# Nanobody edits against a SmpA/OmlA domain lipoprotein

The target is the lipoprotein SmpA/OmlA domain-containing protein of a Flammeovirgaceae bacterium.

Target sequence: MINHILLYKPNIDKLSTKTFILSIKFKYFAYLVVVLCSCYPTPKVQGFDQNQWEKDLVECNNYRTKQGAPLLINQKDVVLGSNQNEIISLLGSPTKQRLDKRNRKFFFYQLNCENTIELSIRFNAIGAAKEIMIVN

Starting nanobody, numbered sequentially along the chain: QVKLQESGGGLVQPGGSLRLSCASSVPISSLVSMGWYRQAPGKQRELVAGIYSSGSTNYADSVKGRFTISRDDAKNTVFLQMNSLTTEDTAVYYCNAHAYRDGGLNKYWGQGTQVTVSS

This is the structural model for those sequences.
Amino acid sequence: MINHILLYKPNIDKLSTKTFILSIKFKYFAYLVVVLCSCYPTPKVQGFDQNQWEKDLVECNNYRTKQGAPLLINQKDVVLGSNQNEIISLLGSPTKQRLDKRNRKFFFYQLNCENTIELSIRFNAIGAAKEIMIVN
Amino acid sequence: QVKLQESGGGLVQPGGSLRLSCASSVPISSLVSMGWYRQAPGKQRELVAGIYSSGSTNYADSVKGRFTISRDDAKNTVFLQMNSLTTEDTAVYYCNAHAYRDGGLNKYWGQGTQVTVSS
Repeated sequence: MINHILLYKPNIDKLSTKTFILSIKFKYFAYLVVVLCSCYPTPKVQGFDQNQWEKDLVECNNYRTKQGAPLLINQKDVVLGSNQNEIISLLGSPTKQRLDKRNRKFFFYQLNCENTIELSIRFNAIGAAKEIMIVN
Repeated sequence: QVKLQESGGGLVQPGGSLRLSCASSVPISSLVSMGWYRQAPGKQRELVAGIYSSGSTNYADSVKGRFTISRDDAKNTVFLQMNSLTTEDTAVYYCNAHAYRDGGLNKYWGQGTQVTVSS
């Protein structure tokens, strides 16, 4: 009877310790995932440089026309369906906004320093991006 | 209309420090960028430092490591901390802002503040 208790006790302690360590590692992994998802989600456009996009109208390096806007158009499946806040998270504040007579919301982004080319994003009635196009 | 008011210019010895301030008449969170340019006698106006709404900054090579631009949204103010000043930093310093107005990106300037570095 005593020998059963001694053998049983050591094995239980070792198993409990390994289970506790795995639980701690899983908890930290869940924390990392939560931290990564705690931000306002930004659409993932491959190769898009938000810093160069933001600076381009001040620095006039043609990033928006030569790289930024083409990346957005070529990857519009990532952009369409986004709400206004997600678009702002990606592109910053629009140059101008418009609400037409049918209550459709538009964002316009100036693409060059001469202000002759714009990116237009139209939102549907529930606030999801439905159309993205370059307007000369 | 965006109005900009500079302060903090003056006379300082080489190796000294100054802090320039630029107050905005509108919330600086609504601006695309703010920054500082300078113009020395006989030279063209040049960028010194800029700060964007994201908090991203840029600096002229001649001031990198010596000057720091920062912003205080609660005070509607942008600062330029200028350390290790030399006589070549002597110029009129202009505050600048970019904002979306009337469907485009517009520039706004302060009146300038004199900085003189002299022994």

All structures and outcomes here are computed predictions, and none has been measured.

## The CDR loops at the target's helical face and nearby loops

If the binder is given S53L+L105P, it is predicted to bind far worse, and no reliable pose emerges. In the starting design, CDR2 Ser53 hydrogen-bonds to target Glu54, while CDR3 Leu105 rests against target Leu57 and makes a backbone hydrogen bond to target Gln110. Leucine lacks serine's hydroxyl and proline constrains the backbone, so either edit could be responsible.

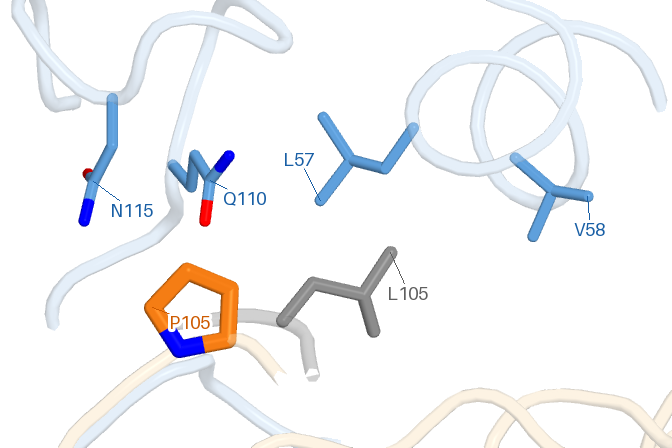
L105P overlaid on the earlier pose near target Leu57, Val58, Gln110 and Asn115, with the old side chain gray, the new one orange and target residues blue. Throughout, dashed lines are the polar contacts of just the one model drawn; the description keeps to bonds found in a majority of the models.

T57I has little effect on predicted binding and is not kept. Binder residue 57 only grazes target Lys55 as either threonine or isoleucine, which suggests that its side chain contributes little.

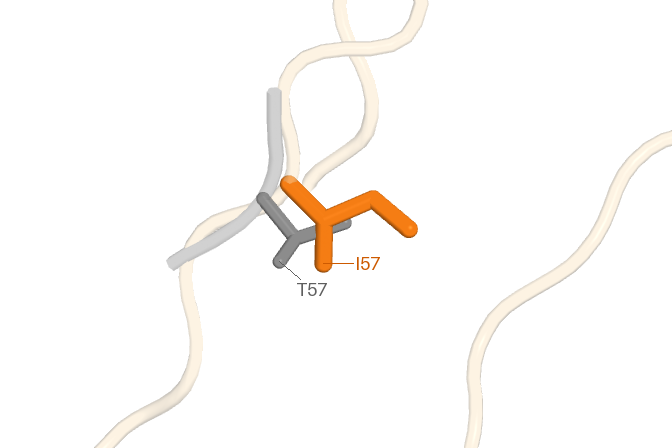
T57I, with no target residue near enough to be drawn.

Introducing S33L+Y52D+L105F sharply decreases predicted affinity and leaves the pose uncertain. Binder Tyr52 lies against target Glu54, Lys55 and Val58 and hydrogen-bonds to Glu59. Aspartate removes that ring and brings a negative charge near the glutamates, a plausible penalty. The binder also gains bulk at positions 33 and 105, beside target Val58 and Leu57.

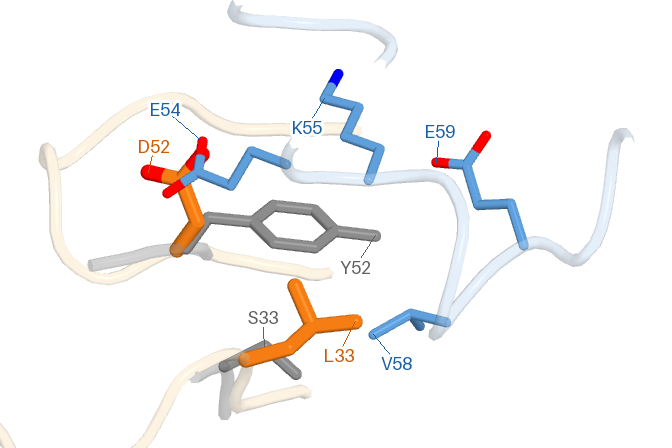
Y52D and S33L overlaid on the earlier pose, with target Glu54, Lys55, Val58 and Glu59.

Predicted binding strength for the S53R+S54Y+G103Q variant is far lower than for the running best, with no dependable pose. Binder Ser53 and Ser54 both hydrogen-bond to target Glu54, and the Gly103 backbone bonds to target Asn115. All three small residues become large, so crowding is possible, but its source is unresolved.

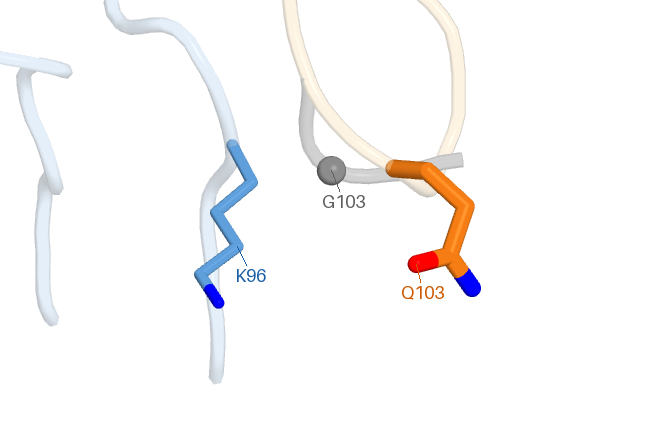
G103Q beside target Lys96.

S54V+N58L+Y100I is expected to make the binder much looser, and the model cannot place it reliably. Binder Ser54 and Asn58 lose the polar groups that suit target Glu54 and Glu59. Binder Tyr100 also gives up the ring that covers target Leu57, Pro94 and Thr95. Leaving the glutamates beside nonpolar side chains may account for part of the loss.

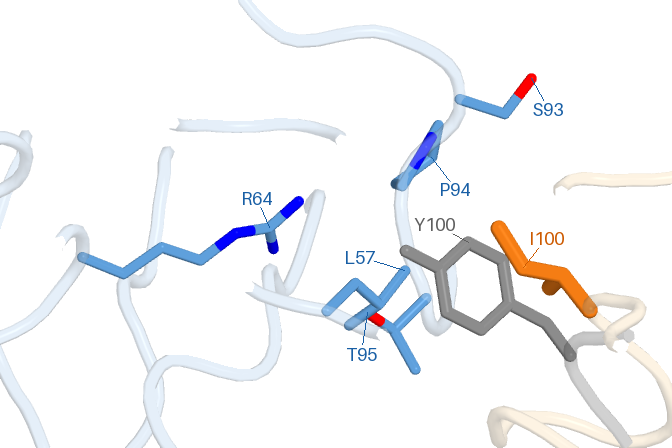
Y100I with target Leu57, Arg64, Ser93, Pro94 and Thr95.

## CDR2 Tyr52 and its CDR3 partners

If the binder is given Y52L+G103L+L105N, it is expected to bind far worse, without a settled pose. Leucine at binder position 52 cannot hydrogen-bond to target Glu59 as tyrosine does. In CDR3, the flexible glycine at target Asn115 is lost, and a polar amide replaces the hydrophobic partner of target Leu57.

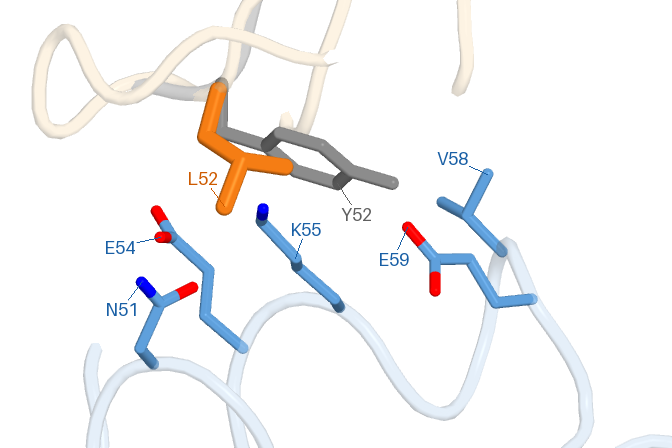
Y52L overlaid on the earlier pose, with target Asn51, Glu54, Lys55, Val58 and Glu59.

Y52W severely impairs predicted binding, and no trustworthy pose remains. This single edit shows that an aromatic ring alone is not enough at binder position 52. Tryptophan is larger and has no hydroxyl, so it probably cannot match tyrosine's fit against the target helix while also bonding to Glu59.

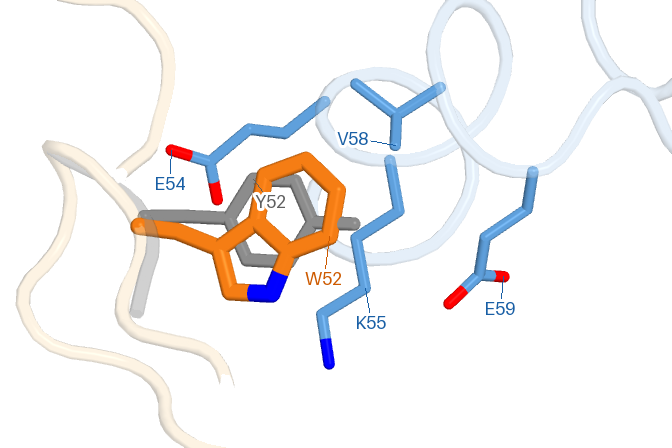
Y52W with target Glu54, Lys55, Val58 and Glu59.

Introducing Y52F+G103F greatly decreases predicted affinity and yields no convincing pose. Phenylalanine keeps the ring at binder position 52 but drops the hydroxyl that can bond to target Glu59. The hydroxyl's value remains unclear, because the binder's glycine at target Asn115 becomes bulky at the same time.

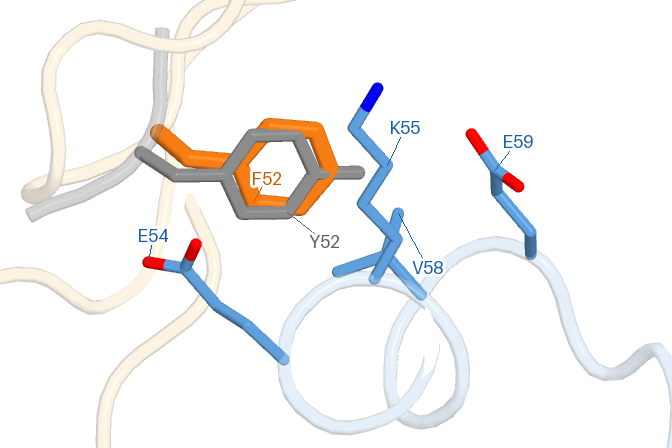
Y52F with target Glu54, Lys55, Val58 and Glu59.

## Binder residues around target Glu54, Val58 and Glu59

Predicted binding strength for the S33F+S54Y+H98I variant is far below that of the running best, and its pose is unresolved. Binder His98 sits against target Val58, which binder Ser33 just brushes. The edits reshape that contact and put a large ring where binder Ser54 bonds to target Glu54, so a poor fit at either site is plausible.

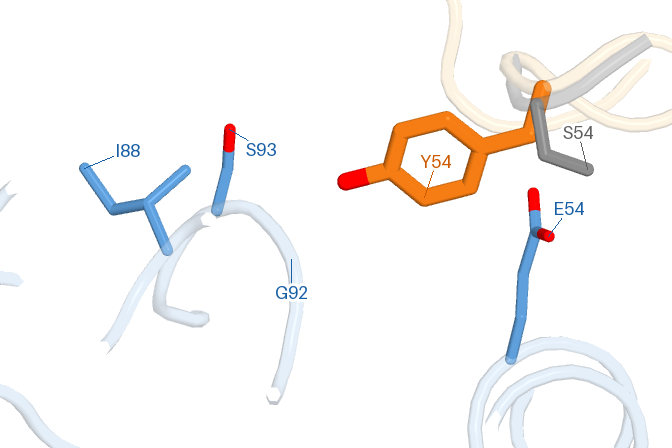
S54Y with target Glu54, Ile88, Gly92 and Ser93.

N58Y+H98V is predicted to make the binder far looser, with no reliable placement. Tyrosine may be too long to reproduce the hydrogen bond from binder Asn58 to target Glu59. Valine may be too short to replace binder His98 against target Val58.

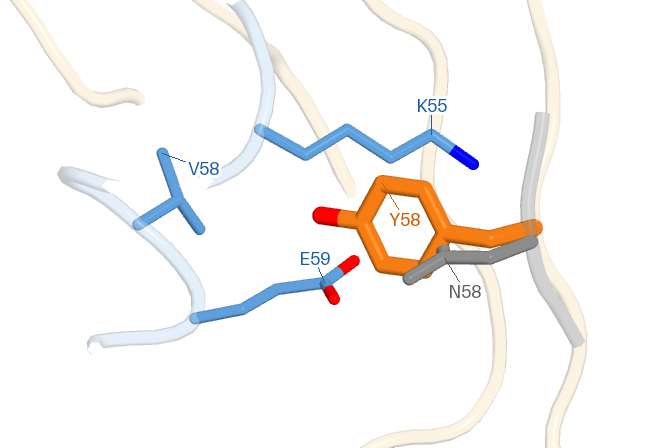
N58Y overlaid on the earlier pose, with target Lys55, Val58 and Glu59.

If the binder is given S54A+G103F, it is predicted to bind much worse, again without a clear pose. Alanine adds no bulk at binder position 54 but removes the hydroxyl that bonds to target Glu54. Phenylalanine may distort the binder's backbone near target Asn115, and the two effects cannot be separated.

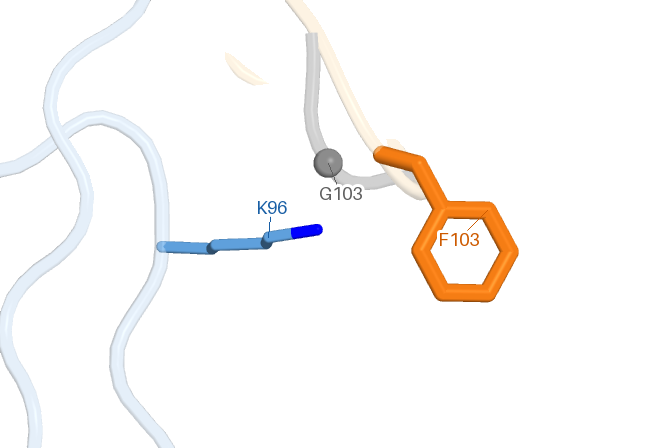
G103F beside target Lys96.

## CDR3 and the CDR2 edge

Y100L+L105V improves predicted binding and becomes the running best. Binder Leu100 contacts target Ser93, where the tyrosine covered Leu57, Pro94 and Thr95. Binder Val105 stays against target Leu57, without the backbone bond to Gln110, and binder Val32 now meets Leu57 as well. Smaller hydrophobic side chains may let the loops settle more closely, although neither edit is tested alone.

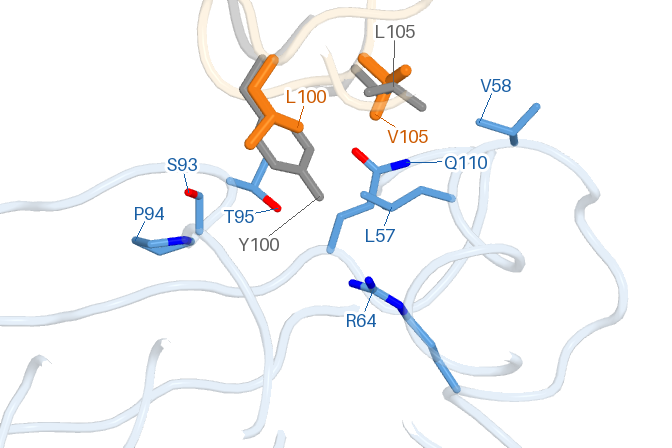
Y100L and L105V with target Leu57, Val58, Arg64, Ser93, Pro94, Thr95 and Gln110.

Introducing S54Y+T57S+G104L into this new running best strongly decreases predicted affinity, and the pose becomes uncertain. Binder Thr57 now bonds to target Lys55 through its backbone, which serine could also do. Likelier causes are the loss of binder Ser54 at target Glu54 or added bulk at binder Gly104, which skims target Thr95, Gln110 and Asn115.

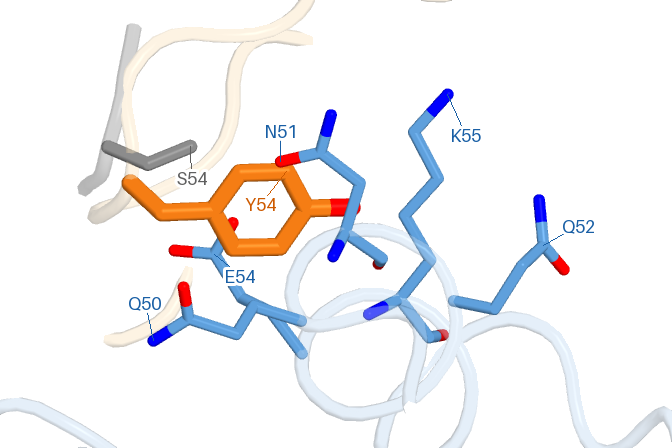
S54Y overlaid on the earlier pose, with target Gln50, Asn51, Gln52, Glu54 and Lys55.

Predicted binding strength for the S56R+L100Y+G104P variant is far lower than for the running best, with no credible pose. Binder Ser56, which lightly touches target Asn51, Glu54 and Lys55, becomes long and positive. In CDR3, tyrosine returns in place of the leucine at target Ser93, and proline stiffens the loop. Any of these could contribute.

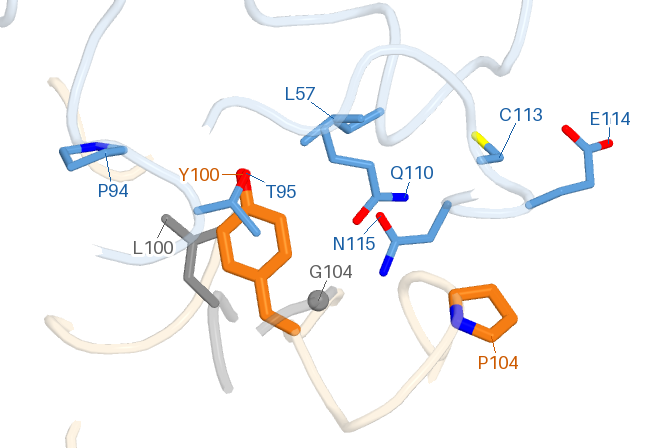
L100Y and G104P with target Leu57, Pro94, Thr95, Gln110, Cys113, Glu114 and Asn115.

S56K is expected to make the binder much looser and leaves it without a dependable pose. Binder Ser56 makes only slight contact, yet this edit alone is enough for the loss. A long, positive side chain may crowd the target helix or be repelled by its Lys55, which could also apply to the preceding arginine.

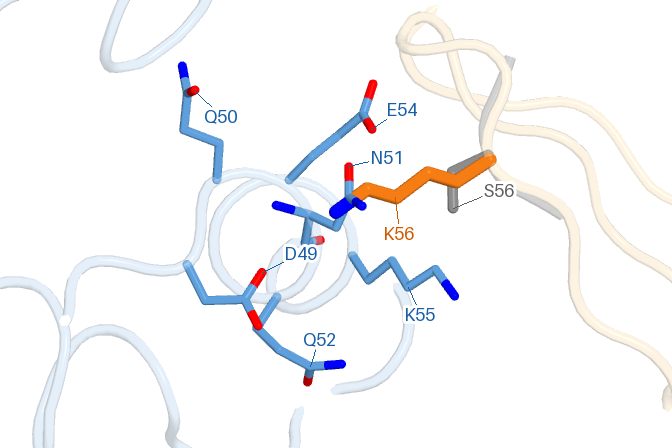
S56K overlaid on the earlier pose, with target Asp49, Gln50, Asn51, Gln52, Glu54 and Lys55.

## CDR2 and neighboring loops along the target helix

If the binder is given Y52Q+G103K, it is predicted to bind worse, and in a different pose. Binder Gln52 lies against target Leu57, whereas tyrosine spans Glu54, Lys55, Val58 and Glu59. Binder Lys103 makes no lasting contact, so the backbone bond to target Asn115 is gone. The shift suggests that one or both original residues help orient the binder.

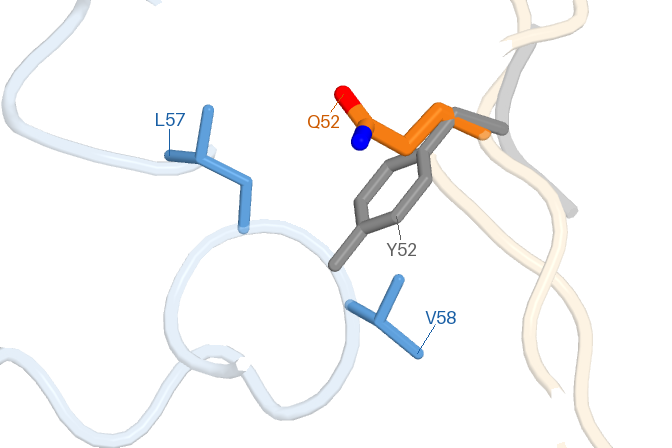
Y52Q with target Leu57 and Val58, the old binder overlaid on the new pose.

N58S improves predicted binding and joins Y100L+L105V in the running best. Binder Asn58 hydrogen-bonds to target Glu59, while serine bonds to both Glu59 and Lys55. Binder Ser56 also regains a hydrogen bond to target Lys55 that it has in the starting design. A short hydroxyl side chain can both donate and accept hydrogen bonds, and apparently fits well between these opposite charges.

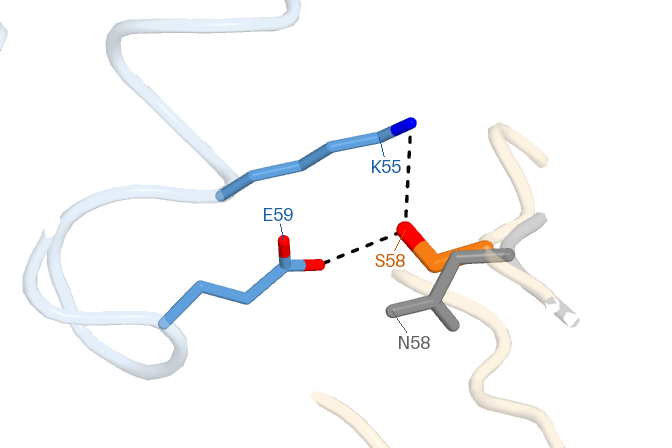
N58S with target Lys55 and Glu59.

Introducing S33N+S53R+D102N increases predicted affinity, and all three edits are kept. Binder Asn33 rests against target Val58, which serine only brushes. Binder Arg53 retains the backbone bond to target Glu54 and adds a hydrogen bond to target Ser93, probably through its longer reach. Binder residue 102 has no persistent contact before or after, so contacts do not explain any effect of removing its charge. No edit can be credited alone, but arginine at position 53 is evidently tolerated here, despite the earlier loss with S53R+S54Y+G103Q.

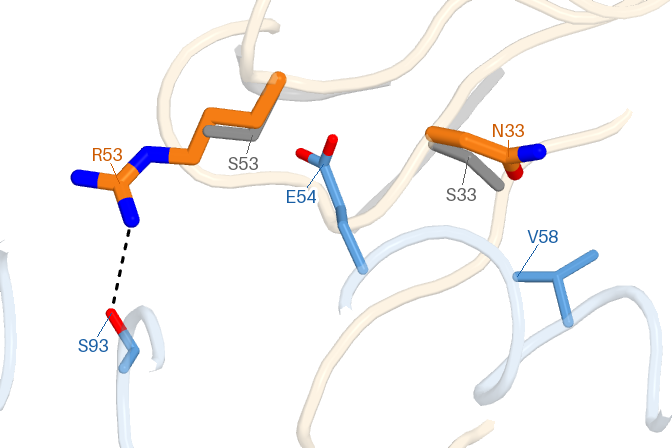
S53R and S33N with target Glu54, Val58 and Ser93.

## The resulting interface

The best design overall carries S33N+S53R+N58S+Y100L+D102N+L105V. It is predicted to bind far better than the starting nanobody, with a confidently modelled interface.

Final sequence: QVKLQESGGGLVQPGGSLRLSCASSVPISSLVNMGWYRQAPGKQRELVAGIYRSGSTSYADSVKGRFTISRDDAKNTVFLQMNSLTTEDTAVYYCNAHALRNGGVNKYWGQGTQVTVSS

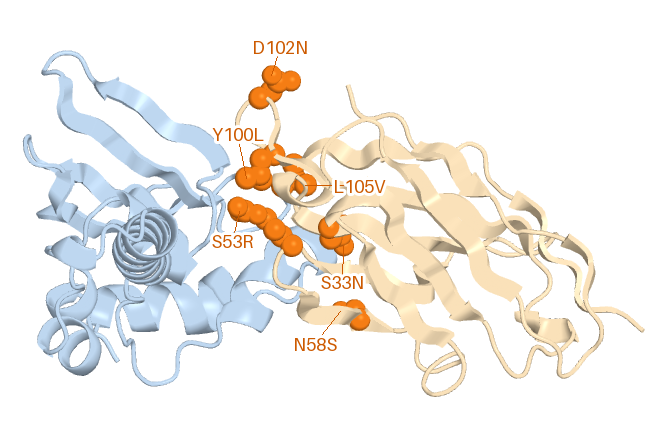
The final complex, with the target pale blue, the binder pale orange and side chains that differ from the start as orange spheres.

The predictions favor a binder whose CDR2 follows the target's charged helical face. Binder Tyr52 covers target Glu54, Lys55, Val58 and Glu59, and every design that replaces it fares worse. Small hydroxyl side chains suit binder positions 54, 56 and 58, where they bond to the target's glutamates and lysine. Binder Arg53 links target Glu54 to Ser93, while position 57 contributes through its backbone.

The favored packing residues are modest in size: binder Val32 and Val105 at target Leu57, Asn33 and His98 at target Val58, and Leu100 at target Ser93. Binder Gly103 holds a backbone bond to target Asn115.

The predictions argue most directly against tryptophan at binder position 52 and lysine at 56. They also disfavor replacing binder Ser54, His98, Gly103 or Gly104, and placing leucine or tyrosine at 58, although that evidence comes only from combined edits.